# Interface swaps in a minibinder against trafficking protein particle complex subunit 2-like protein

Target, from fabids: MIVCVAVVGHQNNPLYIQSFTEADDALKLHHIVHCSLDVVDERVNNPKKSGPMLNETFLGLLYPIENYKVYGYLTNTKVKFILVTTDLDVKDADVRNFFRRFHAAYVDAVSNPFHVPGKKITSRTFAERVSTIVKSFGFSSAG

Starting binder, 75 residues: GNLSKKDLEKLLNEVYEEVKKELKSEKDKEILKKIFSKHRENMYSLPYEEYSKKEMSRMIRKILKNMLKIYKLHQ

Computed backbone of the complex, before any changes:
Amino acid sequence: MIVCVAVVGHQNNPLYIQSFTEADDALKLHHIVHCSLDVVDERVNNPKKSGPMLNETFLGLLYPIENYKVYGYLTNTKVKFILVTTDLDVKDADVRNFFRRFHAAYVDAVSNPFHVPGKKITSRTFAERVSTIVKSFGFSSAG
Amino acid sequence: GNLSKKDLEKLLNEVYEEVKKELKSEKDKEILKKIFSKHRENMYSLPYEEYSKKEMSRMIRKILKNMLKIYKLHQ
């Protein structure tokens, strides 16, 4: 179950954050996302041993916290996607599928001619697509 | 570096003890102990095979400190 998603600019500026929990938990989820950024920076700024020369990467698990797991993804433009899930039976394949769909929604939102590059994403269509993607999380798994 | 699961287990314990020694209060040490015990198994899902021992040590250290900070802010 997904509890929070975020888009963070390459200067670590928040561009979008949406929680799917009660209001009392939303502030904690925002802090969890914020604290994940230094872990992302460690993975981005350290040379990987003969790693892929890709412009995009699934970072995998960033860290576990309380009853949550935090996952990361880096786009070719150095925008960061952060996903916070419950700690129940989350498969890497489902997280990769989420990031693929989320990235497509992000690209559509920032390709809008009224969107200001590097600024917060305010598109209602983006928020609705994100909600749909979040609701469908894990249902593609037959196992 | 290609760390094994056994290498990671040893590294987790080493970094945990180092962070614990740096803490000023016994209350913080007890919180860190609870956090580490709870999340030890989840830490094996970190991408340890992709990083050197030194790189993974820095990541584990940041993770433990962030976990402690979040716990203290929201208890």
């Amino acid at each position: 179950m997904i509890v929070c998603v975020a888009v963070v600019g390459h200067q670590n500026n928040p561009l979008y954050i949406q929680s799917f929990t009660e209001a009392d938990d939303a502030l904690k989820l925002h802090h969890i996302v914020h604290c994940s950024l230094d872990v992302v920076d460690e993975r981005v700024n350290n040379p990987k041993k003969s790693g892929p020369m890709l412009n995009e990467t699934f970072l995998g698990l960033l860290y576990p916290i309380e009853n949550y797991k935090v996952y990361g993804y880096l786009t070719n433009t150095k925008v960061k996607f952060i996903l916070v899930t419950t700690d129940l039976d989350v498969k890497d394949a489902d997280v990769r599928n989420f990031f693929r769909r989320f990235h497509a929604a992000y690209v559509d939102a920032v390709s809008n001619p009224f969107h200001v590059p590097g600024k917060k994403i305010t598109s209602r269509t983006f928020a609705e697509r994100v909600s749909t993607i979040v609701k469908s999380f894990g249902f593609s798994s037959a196992g | 570096g290609n760390l094994s699961k056994k290498d990671l287990e040893k590294l987790l314990n080493e970094v945990y003890e180092e962070v614990k020694k740096e803490l000023k209060s016994e209350k913080d040490k007890e919180i860190l102990k609870k956090i580490f015990s709870k999340h030890r198994e989840n830490m094996y899902s970190l991408p340890y095979e992709e990083y050197s021992k030194k790189e993974m040590s820095r990541m584990i250290r940041k993770i433990l400190k962030n976990m402690l900070k979040i716990y203290k802010l929201h208890q």

The site spans a helical face of the target, running from K28 to R43, the loop that follows it, and a neighboring stretch from L59 to Y71. Target I32, C35, V39, Y63, P64 and I65 offer a largely nonpolar surface, bordered by acidic D38, E42 and E66 and basic R43 and K69. The binder meets it with helix 2, helix 3 and the loop between them.

All structures and effects here come from computational prediction, and none from measurement. Each candidate is compared with the parent, the best design up to that point. Swaps always refer to binder residues.

## Helix 2 and the target's charged border

Candidate 1 combines H39Q and K62R. In the starting binder, H39 lies against target P64, I65 and E66 and hydrogen-bonds to the E66 backbone, while K62 rests on target D38 and forms a salt bridge with E42. Predicted binding is much weaker, and the parent is retained. Q39 now meets target P113, and R62 pairs with target D108 close to the like-charged R129. These partners lie outside the original site, so the binder appears to have relocated, although either swap could be responsible.

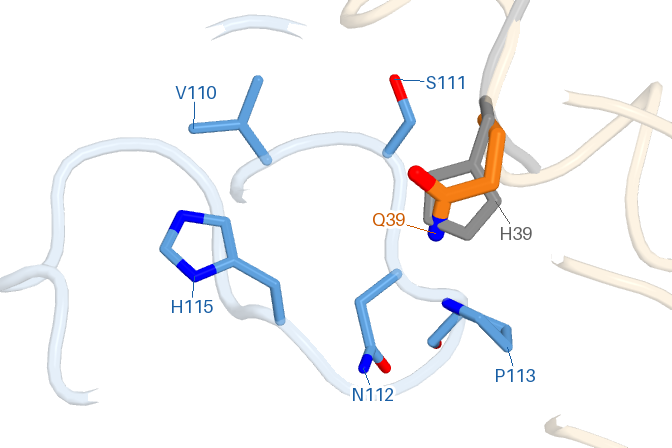
H39Q near target N112, P113 and H115, with the old binder laid onto the new pose; in close-ups the old side chain is gray, the new one orange and target residues blue. Only one of the repeated predictions is pictured each time, with dashes for its possible hydrogen bonds; only those that persist from model to model count as bonds in the text.

Candidate 2 carries N42G and S45E. Binder N42 sits on target P64, and S45 only grazes target L61. Computed binding goes up sharply, and both swaps pass into the new parent. E45 forms a salt bridge with target K69, while G42 just brushes target L61 and P64. The added charge pair is a plausible source of the gain, but removing a side chain may also let helix 2 settle more comfortably.

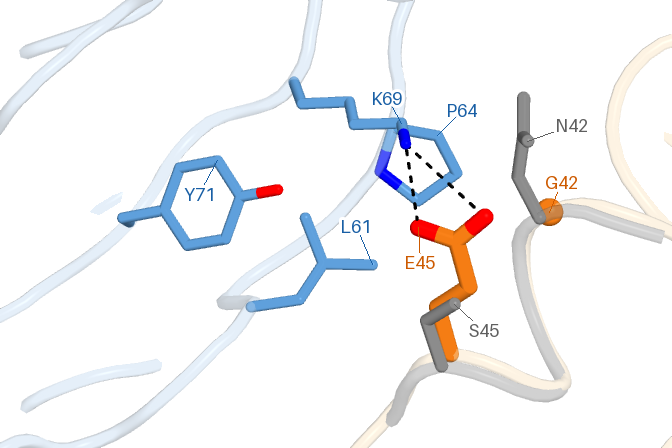
N42G and S45E beside target L61, P64, K69 and Y71.

## The connecting loop and the inner face of helix 3

Candidate 3 introduces P47E, at a loop residue touching target R43, and I63F, at a helix 3 residue touching target Y63. The pair is predicted to diminish binding greatly and is dropped. No reliable placement of the binder emerges, so new contacts cannot be read. Losing proline may loosen the loop, or phenylalanine may be too bulky beside the target's tyrosine.

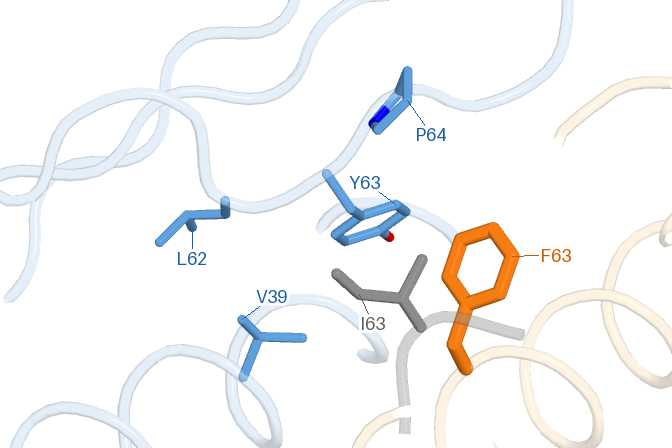
I63F with target V39, L62, Y63 and P64.

In candidate 4, L46W replaces the leucine resting on target L61, and M59I replaces the methionine lying across target E42 and R43. Predicted binding is far weaker than the parent's, and the model cannot settle on an arrangement. Tryptophan needs much more room than leucine, and isoleucine branches near the backbone and lacks methionine's flexible reach. Either could spoil the fit.

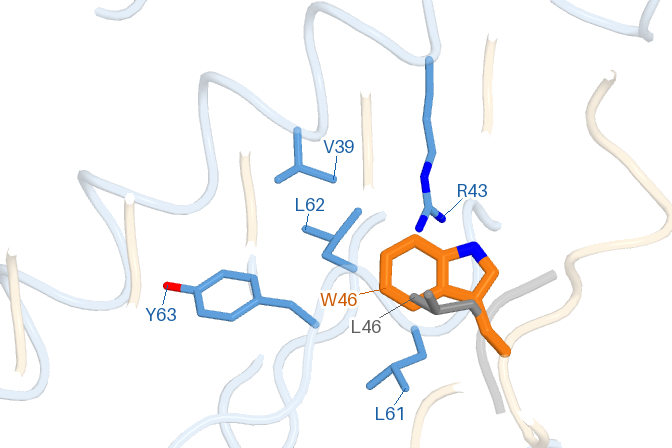
L46W near target R43, L61 and Y63, with the variant laid onto the earlier design's pose.

Candidate 5 joins H39V, at the histidine bonded to the target's E66 backbone, with M59F, at the methionine over target E42 and R43. Computed binding drops steeply, and neither swap is kept. The complex is too uncertain to interpret, but valine cannot make a side-chain hydrogen bond, and a rigid ring may adapt poorly to the space that methionine occupies.

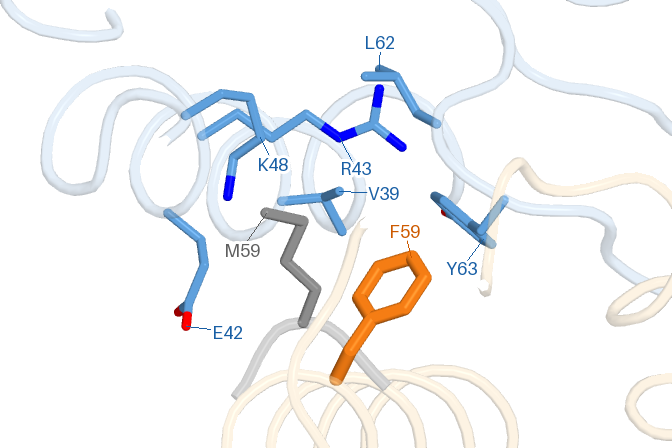
M59F among target V39, E42, R43 and Y63.

Candidate 6 pairs K38I with I70S. Binder K38 leans on target E66, and I70 nestles among target I32, C35, Y63 and I65. Here predicted binding is much weaker, with no dependable pose, and the parent stands. A small polar serine would leave that nonpolar hollow underfilled, while isoleucine at 38 removes a positive charge beside an acidic residue.

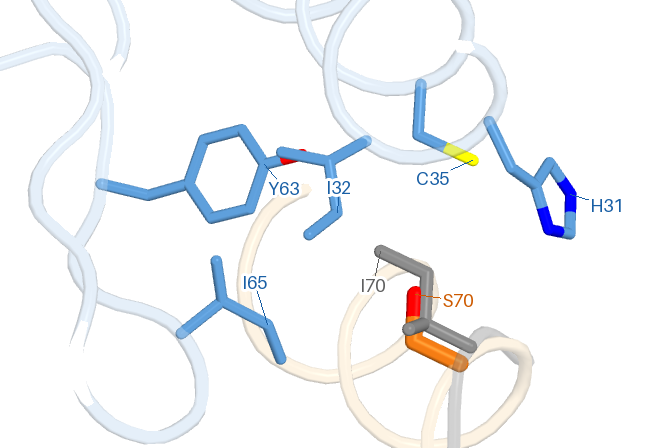
I70S facing target I32, C35, Y63 and I65, with the variant laid onto the earlier design's pose.

## Binder position 39 and the length of helix 3

Candidate 7 revisits H39Q, this time with N66V. H39 contacts the target's P64–E66 stretch, and N66 touches target C35 and hydrogen-bonds to its backbone. Predicted binding is stronger, and this candidate becomes the parent. Q39 preserves the bond to the E66 backbone and still covers P64 and I65. V66 contacts target C35, V39 and Y63, while binder K62 and I63 also reach target V39 and binder K69 reaches C35.

A compact nonpolar residue probably suits this surface better than asparagine, though N66V is not tested alone. Since glutamine is accommodated here, the relocation in candidate 1 may reflect K62R or that particular combination.

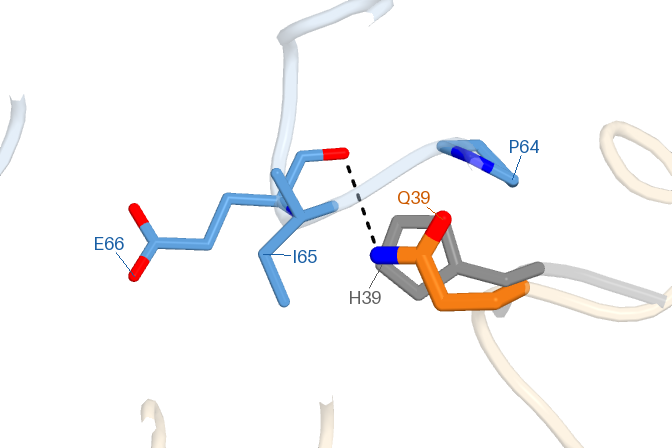
H39Q against target P64, I65 and E66.

Candidate 8 shortens the glutamine bonded to the target's E66 backbone through Q39N, and enlarges the tyrosine touching target R43 through Y51W. Computed binding falls a long way, so both are set aside. The binder's position is unresolved. Asparagine keeps the amide but may not reach the backbone, and tryptophan may crowd the loop.

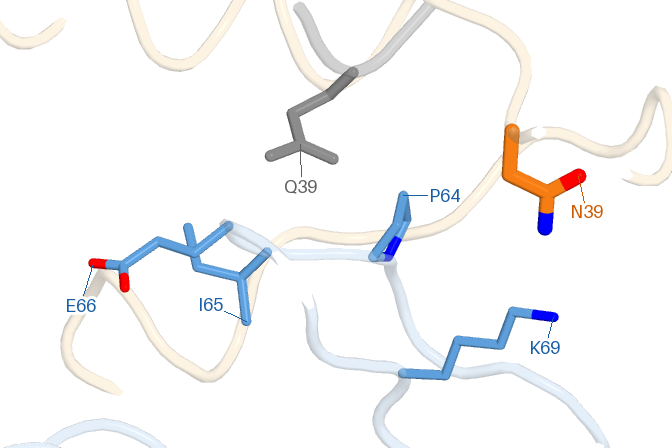
Q39N near target P64, I65 and E66, with the variant laid onto the earlier design's pose.

Candidate 9 makes I63L and H74N. Binder I63 contacts target V39 and Y63, while H74 lies on target K28 and H31 and hydrogen-bonds to the latter. The swaps are predicted to diminish binding and are not adopted. L63 keeps the same partners, and N74 keeps the hydrogen bond but no longer packs against H31. Binder K62 also loses its packing with target D38 and V39, whereas binder S52 picks up target K49. A looser fit along helix 3 may explain the decline.

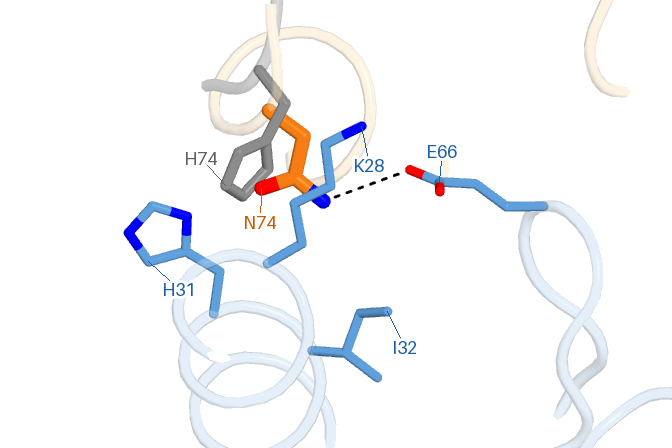
H74N beside target K28, H31 and I32.

Candidate 10 consists of Q39V and E45S, changing the residues that bond to the target's E66 backbone and pair with its K69. Predicted binding is far weaker, leaving the parent in place. No trustworthy complex is obtained. Valine has no polar group and serine has no charge, so helix 2 presumably loses its polar anchoring.

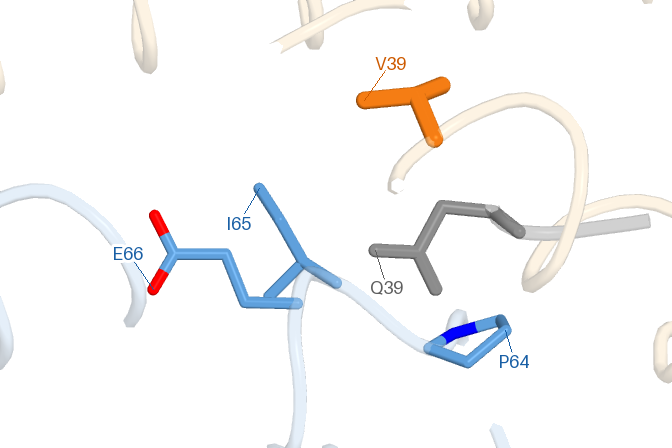
Q39V with target P64, I65 and E66.

In candidate 11, Q39V, at the same contact with target P64–E66, accompanies R58E, at an arginine that forms a salt bridge with target E42. Computed binding goes down heavily, the docking is uncertain, and the candidate is discarded. Glutamate at 58 would turn attraction into repulsion. Valine at 39 has now accompanied a large loss with each of its partners, which casts suspicion on it without isolating its effect.

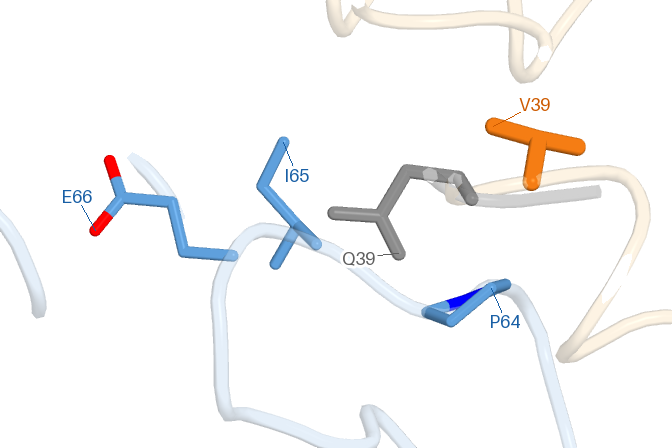
Q39V near target P64, I65 and E66, with the variant laid onto the earlier design's pose.

Candidate 12 places acids on helix 3 with K62E and I70D. K62 lies over target D38, V39 and E42, and I70 occupies the hollow formed by target I32, C35, Y63 and I65. This combination is predicted to diminish binding severely and goes no further. Although the model gives no firm pose, both swaps look costly: one sets a negative charge beside acidic residues, and the other would bury a charge in a nonpolar surface.

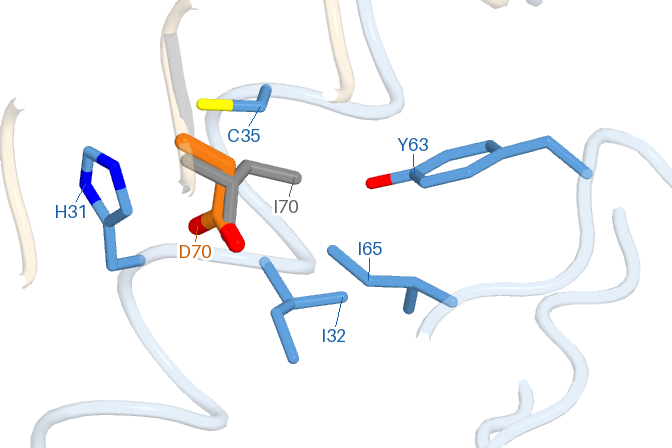
I70D among target I32, C35, Y63 and I65.

## Helix 1 and the end of helix 3

Candidate 13 carries L8F in helix 1 and L73A near the end of helix 3. Neither leucine has a consistent contact with the target. Computed binding goes up, and both swaps join the parent. F8 still has no steady target partner, and A73 only skims target H31. The contacts do not explain the gain, which might arise from packing within the binder.

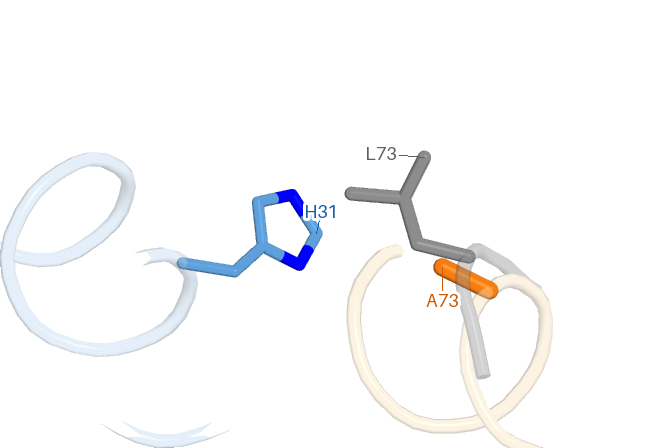
L73A near target H31.

Candidate 14 combines V66L and I70V. Binder V66 touches target C35, V39 and Y63, and I70 touches target I32, C35, Y63 and I65. Predicted binding is much weaker, so the parent is unchanged. V70 retains only I32 and I65, and binder L66, K62 and I63 all lose target V39, although M59 regains target E42. Both replacements are nonpolar, which suggests that shape matters here: leucine may push the helix outward while valine underfills the hollow.

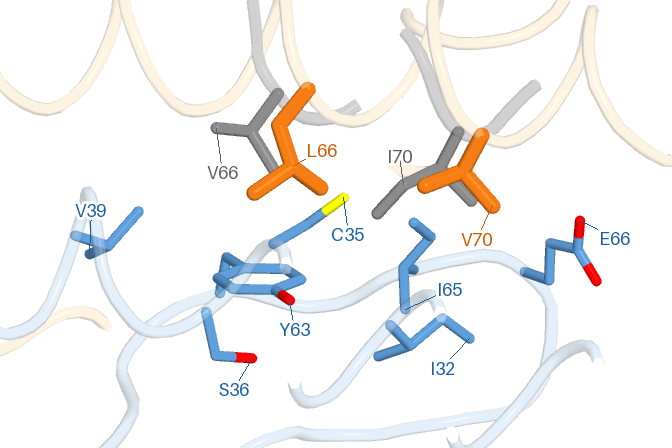
V66L and I70V facing target I32, C35, V39, Y63 and I65.

## The target's N46 loop and nearby contacts

Candidate 15 brings together E45I and E55R. Binder E45 holds the salt bridge to target K69, and E55 touches target P47. Computed binding declines sharply, and the swaps are left behind. I45 rests on target L61 and K69, and R55 hydrogen-bonds to the backbone of target R43. Binder Q39, L46 and P47 lose their packing with target P64, L61 and R43, respectively. Nonpolar contact may be a poor substitute for the charge pair, though the arginine could also disturb the loop.

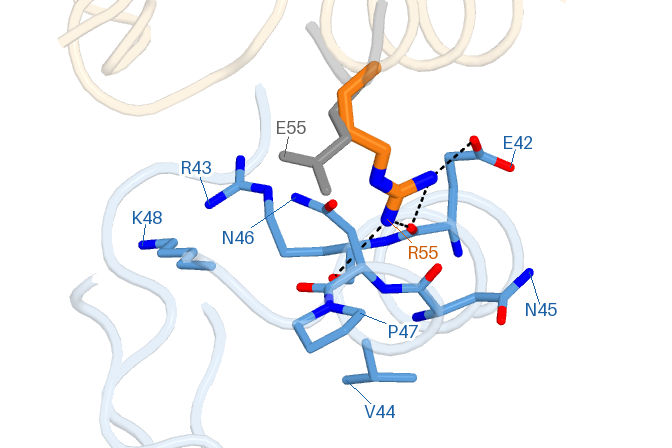
E55R near target R43, N46 and P47.

Candidate 16 makes E50L, where the glutamate has no stable target partner, and E55H, where it touches target P47. Predicted binding is essentially unchanged, and the parent is kept. L50 reaches target K48, while H55 lies against target N46 and hydrogen-bonds to the backbones of target E42, R43 and N46. New contacts at this edge may merely replace interactions with water.

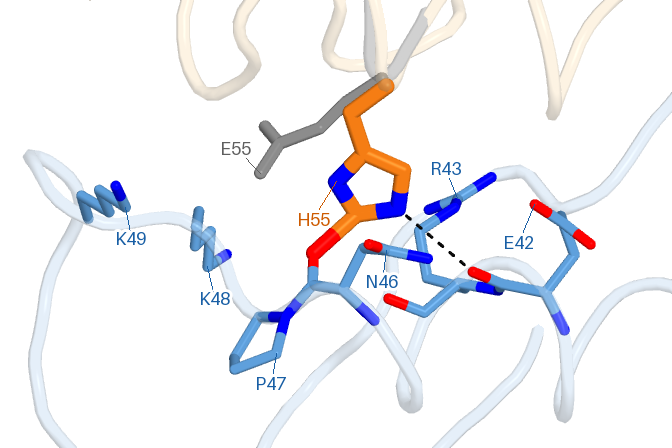
H55, introduced by E55H, beside target E42, R43 and N46.

Candidate 17 pairs E55M with M67L. Binder E55 contacts target P47, and M67 covers target P64 and I65. Computed binding goes down, and neither swap is carried forward. M55 moves onto target N46, and L67 trades target P64 for Y63 while keeping I65. Binder Q39 gains a bond to the target's I65 backbone and binder E50 reaches target K48, without offsetting the loss. Methionine's reach toward P64 may matter, but the swap at 55 could also contribute.

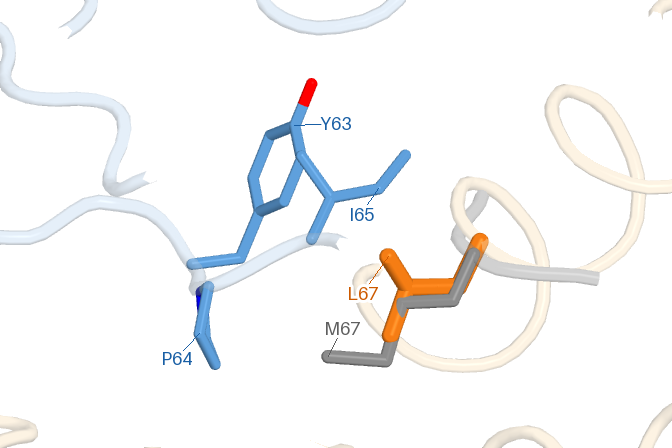
M67L against target Y63, P64 and I65.

## The resulting interface

The best design is candidate 13, which carries L8F, H39Q, N42G, S45E, N66V and L73A. Its predicted binding is much stronger than the starting binder's, and its interface is modelled with confidence.

Final binder: GNLSKKDFEKLLNEVYEEVKKELKSEKDKEILKKIFSKQREGMYELPYEEYSKKEMSRMIRKILKVMLKIYKAHQ

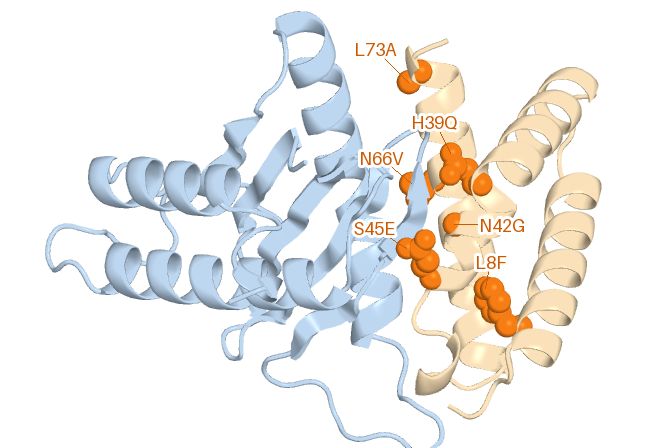
The whole final complex, with the target pale blue, the binder pale orange and side chains that differ from the start as orange spheres.

The predictions favor a closely fitted nonpolar face on helix 3: isoleucine at 63 and valine at 66 over target V39 and Y63, methionine at 67 over P64 and I65, and isoleucine at 70 among I32, C35, Y63 and I65. Around it they favor a hydrogen-bonding residue with enough reach at 39, such as glutamine, for the target's E66 backbone, and glutamate at 45 for its K69, alongside glycine at 42. Binder R58 and K62 suit the acidic D38–E42 patch, H74 meets target H31, and L46, P47, Y51 and M59 cover target L61 and R43.

Because every swap comes with a partner, individual preferences remain inferences. The predictions argue against polar or smaller residues at 70, valine or asparagine at 39, loss of the charge at 45, acids at 58 or 62, and bulkier aromatics at 46, 51, 59 or 63. Extra contacts with the target's N46 loop bring no computed benefit in these candidates.